# Reading an antibody interface with the protease Prp, mutant by mutant

The target is the ribosomal processing cysteine protease Prp from Eubacteriales: MIQITIYKKPDNQYKGFQVIGHADSVEEGADLVCCSVSVLTINLVNSLDTFTDDEFEVTEQEELGLVQVTFKNPLSDKALLLMDSFDLGVHSIEEQYDIWLKVITREV

The starting binder is an antibody Fv: VH: QVQLVQSGAEVKKPGSSVKVSCKASGGTDDDDSYHWVRQAPGQGLEYLGYIWPFNDFTNYNEKFKGRVTITADKSTSTAYMELSSLRSEDTAVYYCARDGPSKYNDKLAYWGQGTMVTVSS VL: DVVMTQSPLSLPVTLGQPASISCRSSQSLEGPFLLKYLYWFQQRPGQSPRRLIYKVSDRDSGVPDRFSGSGSGTDFTLKISRVEAEDVGVYYCMQSHQDPYTFGQGTKLEIK

Predicted starting complex, target first:
Amino acid sequence: MIQITIYKKPDNQYKGFQVIGHADSVEEGADLVCCSVSVLTINLVNSLDTFTDDEFEVTEQEELGLVQVTFKNPLSDKALLLMDSFDLGVHSIEEQYDIWLKVITREV
Amino acid sequence: QVQLVQSGAEVKKPGSSVKVSCKASGGTDDDDSYHWVRQAPGQGLEYLGYIWPFNDFTNYNEKFKGRVTITADKSTSTAYMELSSLRSEDTAVYYCARDGPSKYNDKLAYWGQGTMVTVSS
Amino acid sequence: DVVMTQSPLSLPVTLGQPASISCRSSQSLEGPFLLKYLYWFQQRPGQSPRRLIYKVSDRDSGVPDRFSGSGSGTDFTLKISRVEAEDVGVYYCMQSHQDPYTFGQGTKLEIK
Repeated sequence: MIQITIYKKPDNQYKGFQVIGHADSVEEGADLVCCSVSVLTINLVNSLDTFTDDEFEVTEQEELGLVQVTFKNPLSDKALLLMDSFDLGVHSIEEQYDIWLKVITREV
Repeated sequence: QVQLVQSGAEVKKPGSSVKVSCKASGGTDDDDSYHWVRQAPGQGLEYLGYIWPFNDFTNYNEKFKGRVTITADKSTSTAYMELSSLRSEDTAVYYCARDGPSKYNDKLAYWGQGTMVTVSS
Repeated sequence: DVVMTQSPLSLPVTLGQPASISCRSSQSLEGPFLLKYLYWFQQRPGQSPRRLIYKVSDRDSGVPDRFSGSGSGTDFTLKISRVEAEDVGVYYCMQSHQDPYTFGQGTKLEIK
């Protein structure tokens, strides 16, 4: 199972996120979910780097399926749009494939 | 500027444990990761692991898994590394390091002064 | 583990002359993220390591511009355009692409 945790402050500002785990099946749906989550995550990080000046840290570990991001400041309008897009995308996948993906929002 | 101040040198017997502290000051981001690196006398650098204080996520070099524990206390801006079941080959200087403020992969930007741990019978 | 191999391991240099240190990784440090995972550290005699370069080529604050980093894939280089007496020490490359982070063996720079 892939777990995505989206961290928000009490004022609903994004503070970071963590993607961890793998879909543990050779079933066609599992491959679809792994690929979809990977593409969304990679595109988000690359877009934050390319299109924004926002400061963030990334830690990755392929064996765990880990990508974790911490935002160092309140998000710019561009970064907020990118995070809202990621949030929307991962919830859309979870809605259809909830046996392989769980999305959790946590207040920090 | 960010400063990392480590606890003092320790002499330990084989089979015991050591706990080294690392206090950060001068920075304001309590969520930046702490890393631990060691250096045996006359040898190169060896990575032990890290803690991400944001959610207390830890990851350890598999070589030390089961013997190393890294913790952090955000309220005191202090990280700790504990190494158990000490052997003579664990004799080394233990460094803490911390990430910097710039955009992505600003890892191990700041280093502590090091803590000599000597394991002898 | 990703093995980081430095060359040379010992580097005697005449003061004022250029120096070059090679670092090669056992696997590519490039992945699907457009991120850079290669670092250079300097350790002067009796001191803690100090980061010089991160993101392959980005100098830390206070690092002289005679230090430069370059490379991609598996091959990376640290260059010192004109070696000064204060540059004596051991230089390490490091990668953060794969767990665990790994260092090269070190290159000892000496003035001959």

The site spans a helix containing Ile42, Val45 and Asp49, a strand running from Phe56 to Gln61, and further strands bearing Tyr7, Lys15, Leu66 and Thr70. Glu55 and Lys72 lie in adjoining loops.

Antibody residues are labelled VH or VL, and unlabelled residues belong to the target. Numbering is sequential along each chain, without an antibody numbering scheme. All structures and binding outcomes here are computed, not measured. Each mutant is compared with the parent sequence, the best design up to that point.

## 1. VH Asp32Tyr

VH Asp32, in CDR-H1, forms a salt bridge with Lys72. The change to tyrosine makes predicted binding stronger, and it enters the parent sequence.

The ring lies against Lys72, which also gains a hydrogen bond to the VH Ser102 backbone. Lysine has a long hydrocarbon stem, and covering it may be worth more than pairing with its charged tip.

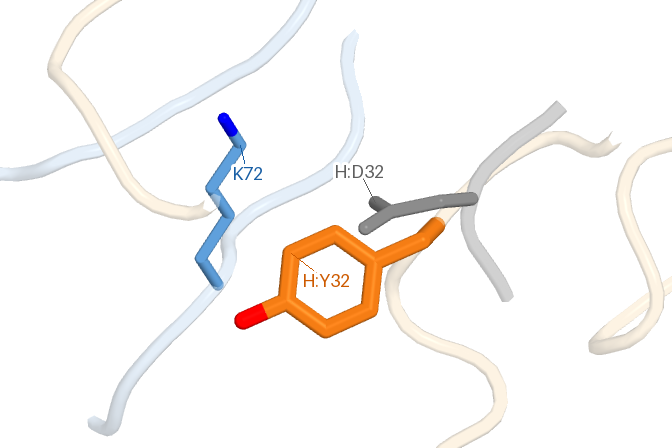
VH Asp32Tyr is shown with the old side chain in gray, the new one in orange and target Lys72 in blue. Throughout, dashed lines are the polar contacts of just the one model drawn; the text counts only contacts that most of the models share.

## 2. VH Lys103Tyr/VL Leu35Ala

In CDR-H3, VH Lys103 pairs with Asp49, touches Phe56 and hydrogen-bonds to the backbones of Asp49 and Thr52. In CDR-L1, VL Leu35 rests against Val45, Asp49 and Val58. According to the prediction, these changes make the binder worse at holding the target.

The tyrosine meets Asp49, Glu55 and Phe56 but loses the lysine's polar bonds, while the alanine only grazes Glu60. Either loss could be responsible.

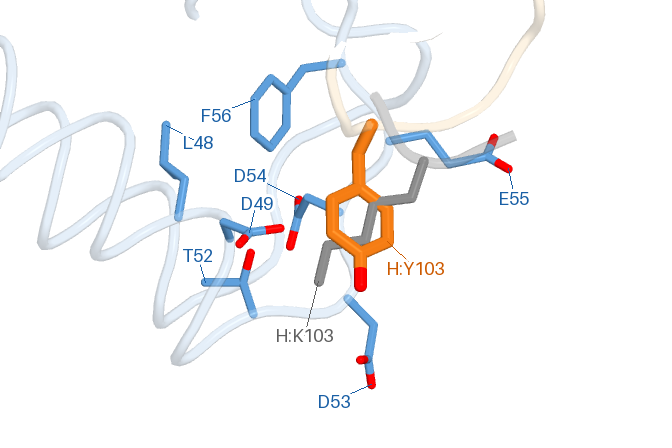
VH Lys103Tyr appears with target residues including Asp49, Thr52, Glu55 and Phe56.

## 3. VH Pro101Trp

VH Pro101, in CDR-H3, just brushes Glu55 and Lys72. Per the model, tryptophan here probably impairs recognition of the target.

The indole settles against Glu55, so the contacts do not explain the decline. Proline's rigidity may help shape the loop.

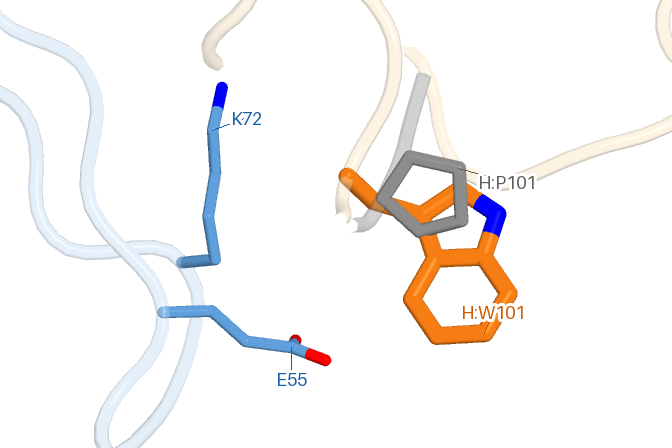
VH Pro101Trp is drawn with target Glu55 and Lys72.

## 4. VH Tyr32Ser

VH Tyr32 covers Lys72 in the parent sequence. As long as serine takes its place, the binder is expected to underperform the parent by a wide margin.

Serine hydrogen-bonds to Lys72, and VH Asp29 gains a salt bridge to it, but the VH Ser102 backbone bond disappears. Both serine and aspartate trail tyrosine, suggesting that broad contact matters more here than polar pairing.

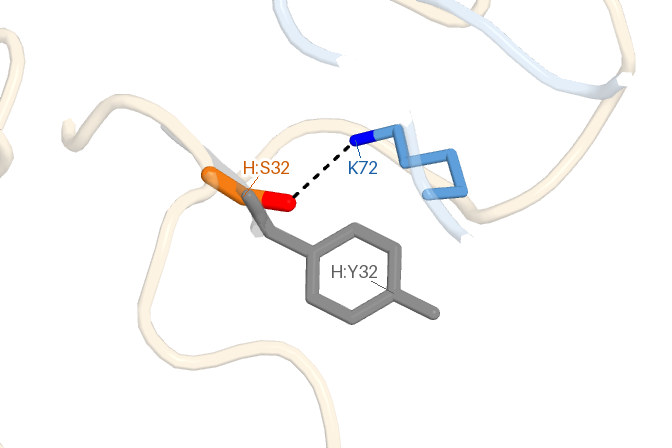
VH Tyr32Ser is shown beside target Lys72.

## 5. VH Tyr104Gly

VH Tyr104, in CDR-H3, leans on Asp49 and Phe56 and shares a backbone-to-backbone hydrogen bond with Phe56. Glycine leaves predicted binding about the same, and the parent sequence stays.

The backbone bond survives, while the ring contacts and the VH Lys103 salt bridge go. This position seems to work mainly through its main chain.

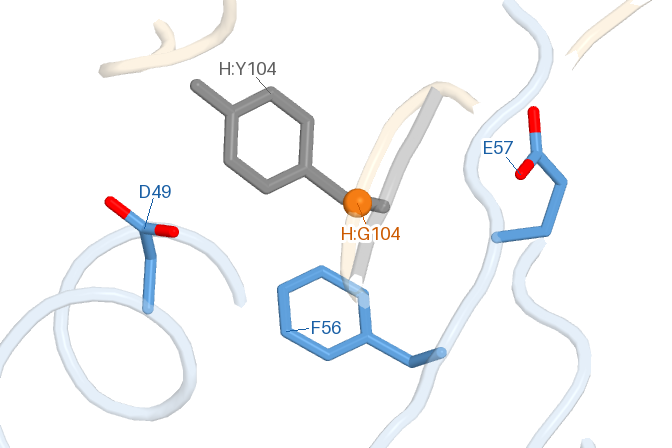
VH Tyr104Gly appears with target Asp49, Phe56 and Glu57.

## 6. VL Gln98His

VL Gln98, in CDR-L3, hydrogen-bonds to the backbone of Glu62. According to the prediction, histidine makes the binder better at holding the target, and the change is carried forward.

Histidine makes no consistent contact with Prp. Elsewhere, VH Asn55 gains a hydrogen bond to Gln18 and some packing is lost, which offers no clear explanation for the gain.

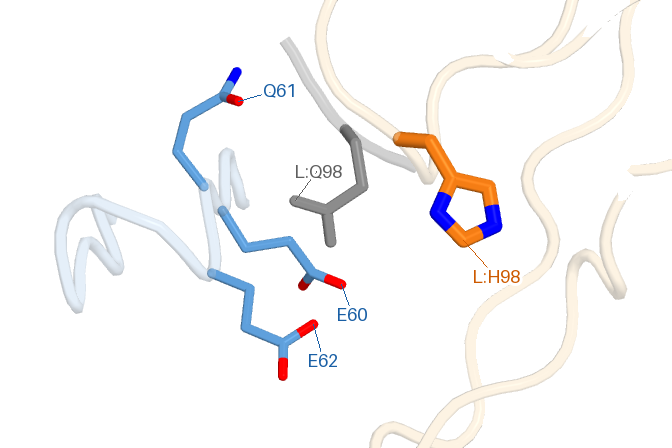
VL Gln98His is drawn with target Glu60, Gln61 and Glu62.

## 7. VH Phe57Arg

VH Phe57, in CDR-H2, sits against Ile20 and Leu66. Per the model, arginine probably impairs recognition severely.

Arginine still reaches Leu66 but not Ile20, and VH Trp52 loses Tyr7 and Gln18. A likely cost is placing a charged group, which prefers water, beside a hydrophobic patch.

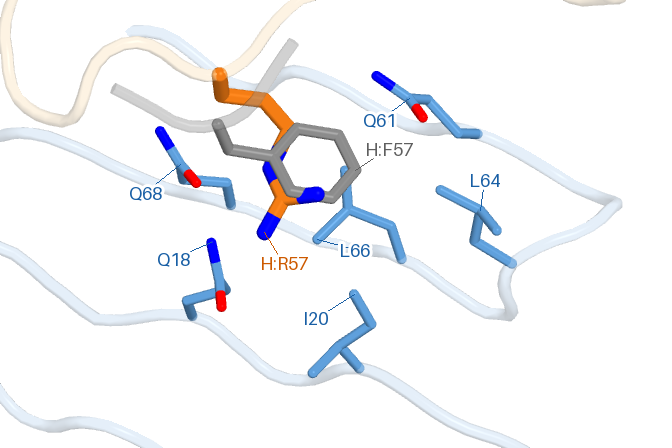
VH Phe57Arg is shown with target residues including Ile20, Leu66 and Gln68.

## 8. VL Leu35Tyr

VL Leu35 now contacts Val45 and Val58. With tyrosine included, the binder is predicted to underperform the parent sequence.

The ring touches the same valines, so contacts alone do not account for the result. A flat, larger side chain may fit between helix and strand less comfortably than leucine.

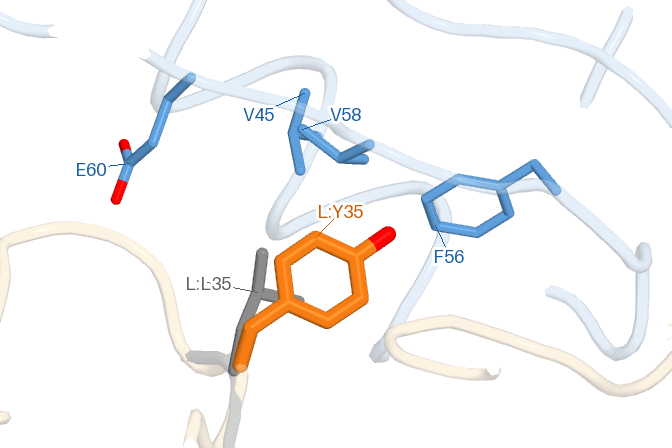
VL Leu35Tyr appears with target Val45, Phe56, Val58 and Glu60.

## 9. VL Leu35Lys

The same leucine, lying against Val45 and Val58, becomes lysine. This change makes computed binding weaker.

Lysine gives up the valines for a salt bridge with Asp49. The charge pair apparently fails to repay the lost hydrophobic contact.

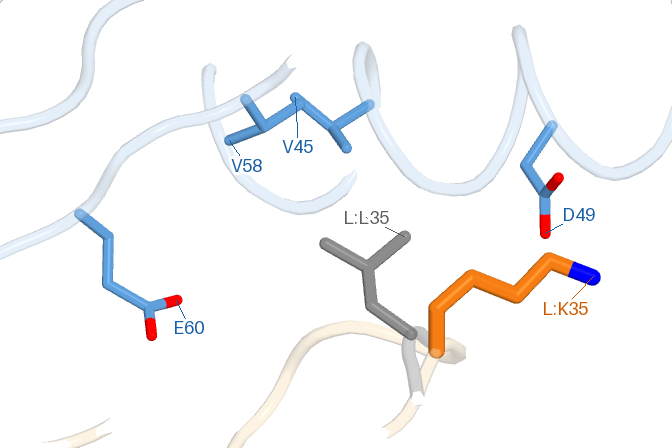
VL Leu35Lys is drawn with target Val45, Asp49, Val58 and Glu60.

## 10. VH Trp52Tyr

VH Trp52, in CDR-H2, spreads across Tyr7, Gln18, Gln68 and Thr70. According to the prediction, tyrosine makes the binder much worse at holding the target.

Tyrosine keeps Gln68 and Thr70, hydrogen-bonds to the latter and picks up Glu57, but leaves Tyr7 and Gln18. Its smaller ring probably covers these strands less fully than the indole.

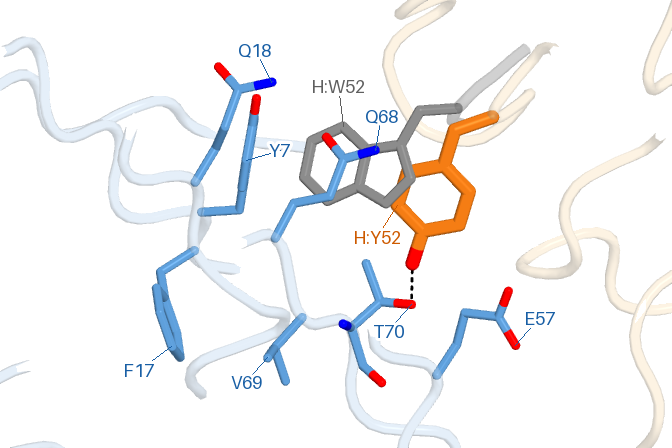
VH Trp52Tyr is shown with target residues including Tyr7, Gln18, Gln68 and Thr70.

## 11. VH Lys103Arg/VL Tyr37Arg

VH Lys103 pairs with Asp49, bonds to the nearby backbone and touches Glu55 and Phe56. VL Tyr37, in CDR-L1, rests on Glu60 and hydrogen-bonds to it. Per the model, the two arginines probably impair recognition greatly.

VH Arg103 bonds to the backbones of Leu48, Asp49, Thr52 and Asp54 but loses the salt bridge, while VL Arg37 forms one with Glu60. Positive charge suits this acidic surface in principle, so fit may be the problem, though neither change can be blamed individually.

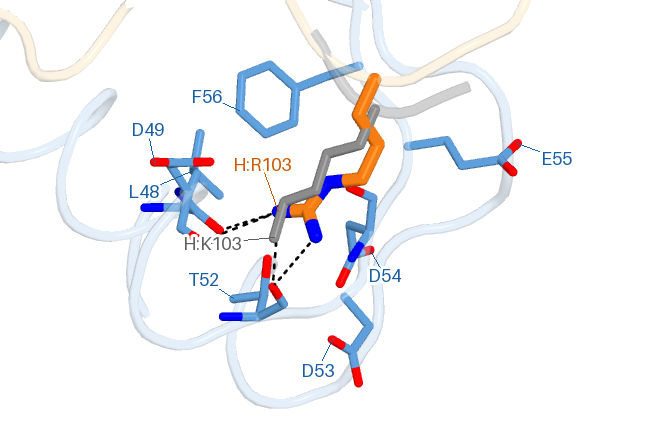
VH Lys103Arg appears with target residues including Leu48, Asp49, Thr52 and Asp54.

## 12. VH Tyr50Arg

VH Tyr50, in CDR-H2, lies against Thr59 and hydrogen-bonds to Gln68. As long as arginine is included, the binder is expected to fall far short of the parent sequence.

Arginine trades those contacts for a hydrogen bond to Thr59, and VH Trp52 again loses Tyr7 and Gln18. The rigid ring may support this region in a way that a flexible, charged chain cannot.

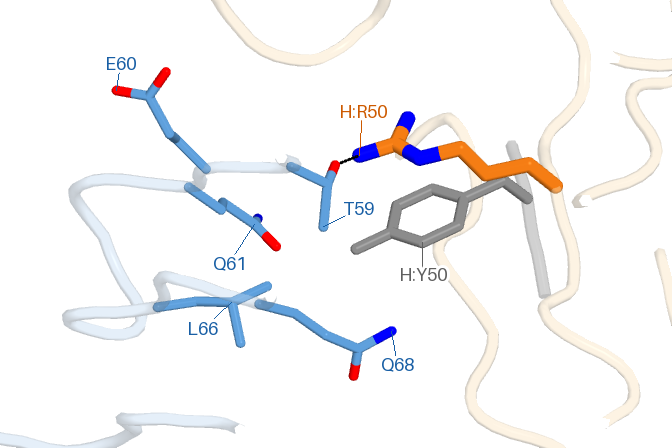
VH Tyr50Arg is drawn with target residues including Thr59, Gln61 and Gln68.

## 13. VH Phe57Leu/VH Tyr104Gly

VH Phe57 contacts Ile20 and Leu66, while VH Tyr104 contacts Asp49 and Phe56. Together the changes make predicted binding stronger, and both join the parent sequence.

Leucine keeps Leu66, glycine keeps the backbone bond to Phe56, and VH Asp30 gains a salt bridge with Lys15. VH Trp52 exchanges Tyr7 and Gln18 for Glu57, so losing those contacts is not necessarily harmful.

Glycine alone is about neutral in an earlier parent, which hints at a role for leucine without isolating it. Like arginine, leucine gives up Ile20, so staying nonpolar may be what distinguishes it.

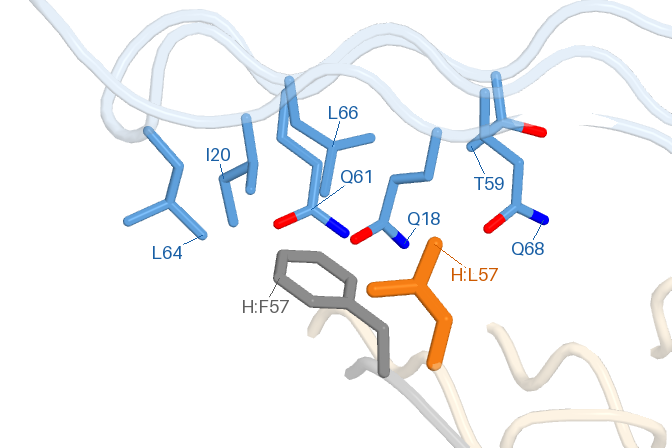
VH Phe57Leu is shown with target residues including Ile20, Gln61 and Leu66.

## 14. VH Asp29Glu/VH Thr58Leu

VH Asp29, in CDR-H1, has no lasting target contact, and VH Thr58, in CDR-H2, bonds to Gln61 through its own backbone. According to the prediction, the pair makes the binder little better or worse at holding the target, and neither change is kept.

Glutamate also finds no partner, and leucine preserves the backbone bond. Neither side chain seems to contribute much.

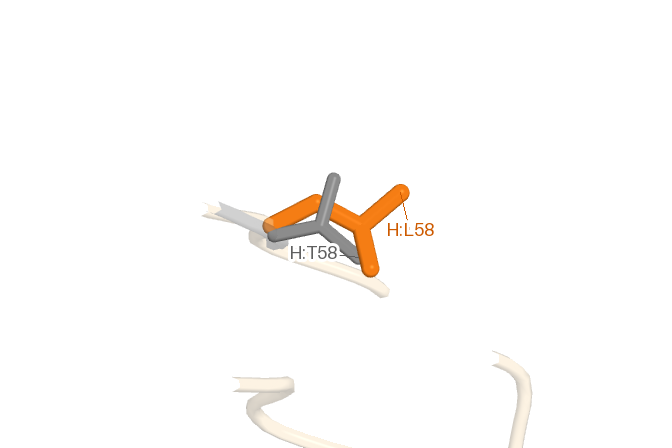
VH Thr58Leu appears with no target residue near enough to be drawn.

## 15. VH Phe54Gln/VH Asn105Lys

VH Phe54, in CDR-H2, nestles among Tyr7, Lys15, Gln68 and Val108. VH Asn105, in CDR-H3, only skims Glu57 and Val58. Per the model, these changes probably impair recognition sharply.

Glutamine makes only glancing contact, and neighbouring VH Asn55 lets go of Tyr7. The new lysine lies along Val58 and pairs with Glu60. Lost aromatic packing plausibly outweighs that salt bridge, but the changes are not tested separately.

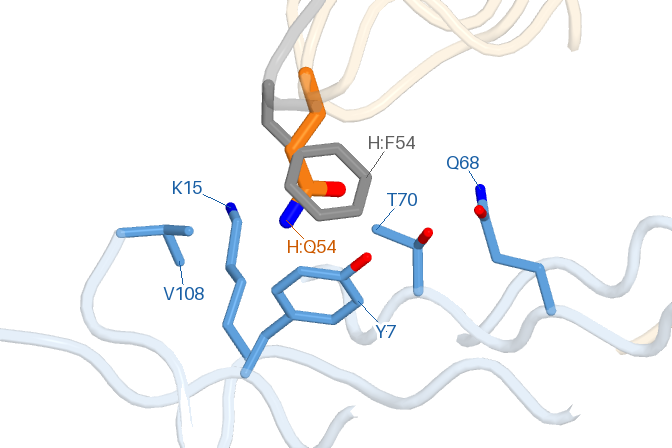
VH Phe54Gln is drawn with target Tyr7, Lys15, Gln68, Thr70 and Val108.

## The resulting design

The best design is mutant 13, carrying VH Asp32Tyr/Phe57Leu/Tyr104Gly and VL Gln98His. It is predicted to bind far better than the starting Fv, and its interface is modelled with confidence.

Its sequence is: VH: QVQLVQSGAEVKKPGSSVKVSCKASGGTDDDYSYHWVRQAPGQGLEYLGYIWPFNDLTNYNEKFKGRVTITADKSTSTAYMELSSLRSEDTAVYYCARDGPSKGNDKLAYWGQGTMVTVSS VL: DVVMTQSPLSLPVTLGQPASISCRSSQSLEGPFLLKYLYWFQQRPGQSPRRLIYKVSDRDSGVPDRFSGSGSGTDFTLKISRVEAEDVGVYYCMQSHHDPYTFGQGTKLEIK

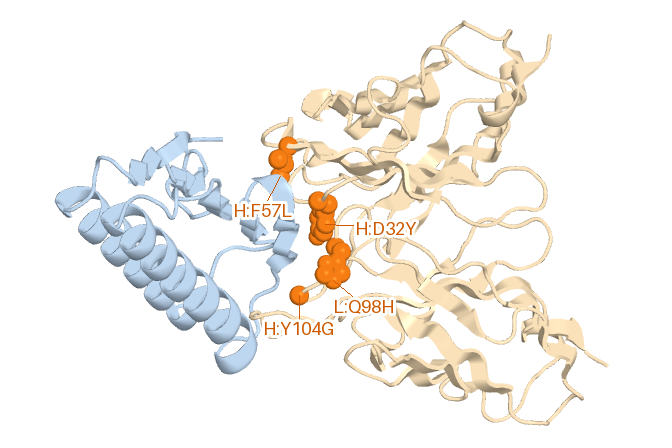
The final complex shows the target in pale blue, the binder in pale orange and side chains that differ from the start as orange spheres.

## What Prp wants from a binder

Over the target's strands, the predictions favor tyrosine at VH 50, tryptophan at VH 52 and, on evidence from paired changes, phenylalanine at VH 54 and leucine at VH 57. They also favor a ring at VH 32 against Lys72, leucine at VL 35 beside Val58 and, for unclear reasons, histidine at VL 98.

The favored design retains VH Lys103 against the Asp49 and Thr52 backbones and VL Tyr37 against Glu60. VL Phe33 on the helix and VH Lys107 paired with Glu57 also belong to the modelled interface, though neither is varied. VH 58 and VH 104 bond through their backbones and appear more tolerant.

The predictions argue against shrinking the rings at VH 32 and VH 52, putting tryptophan in place of VH Pro101, or bringing positive charge to VH 50, VH 57 or VL 35. On this surface, they generally favor well-fitted packing over a new salt bridge or hydrogen bond gained at its expense.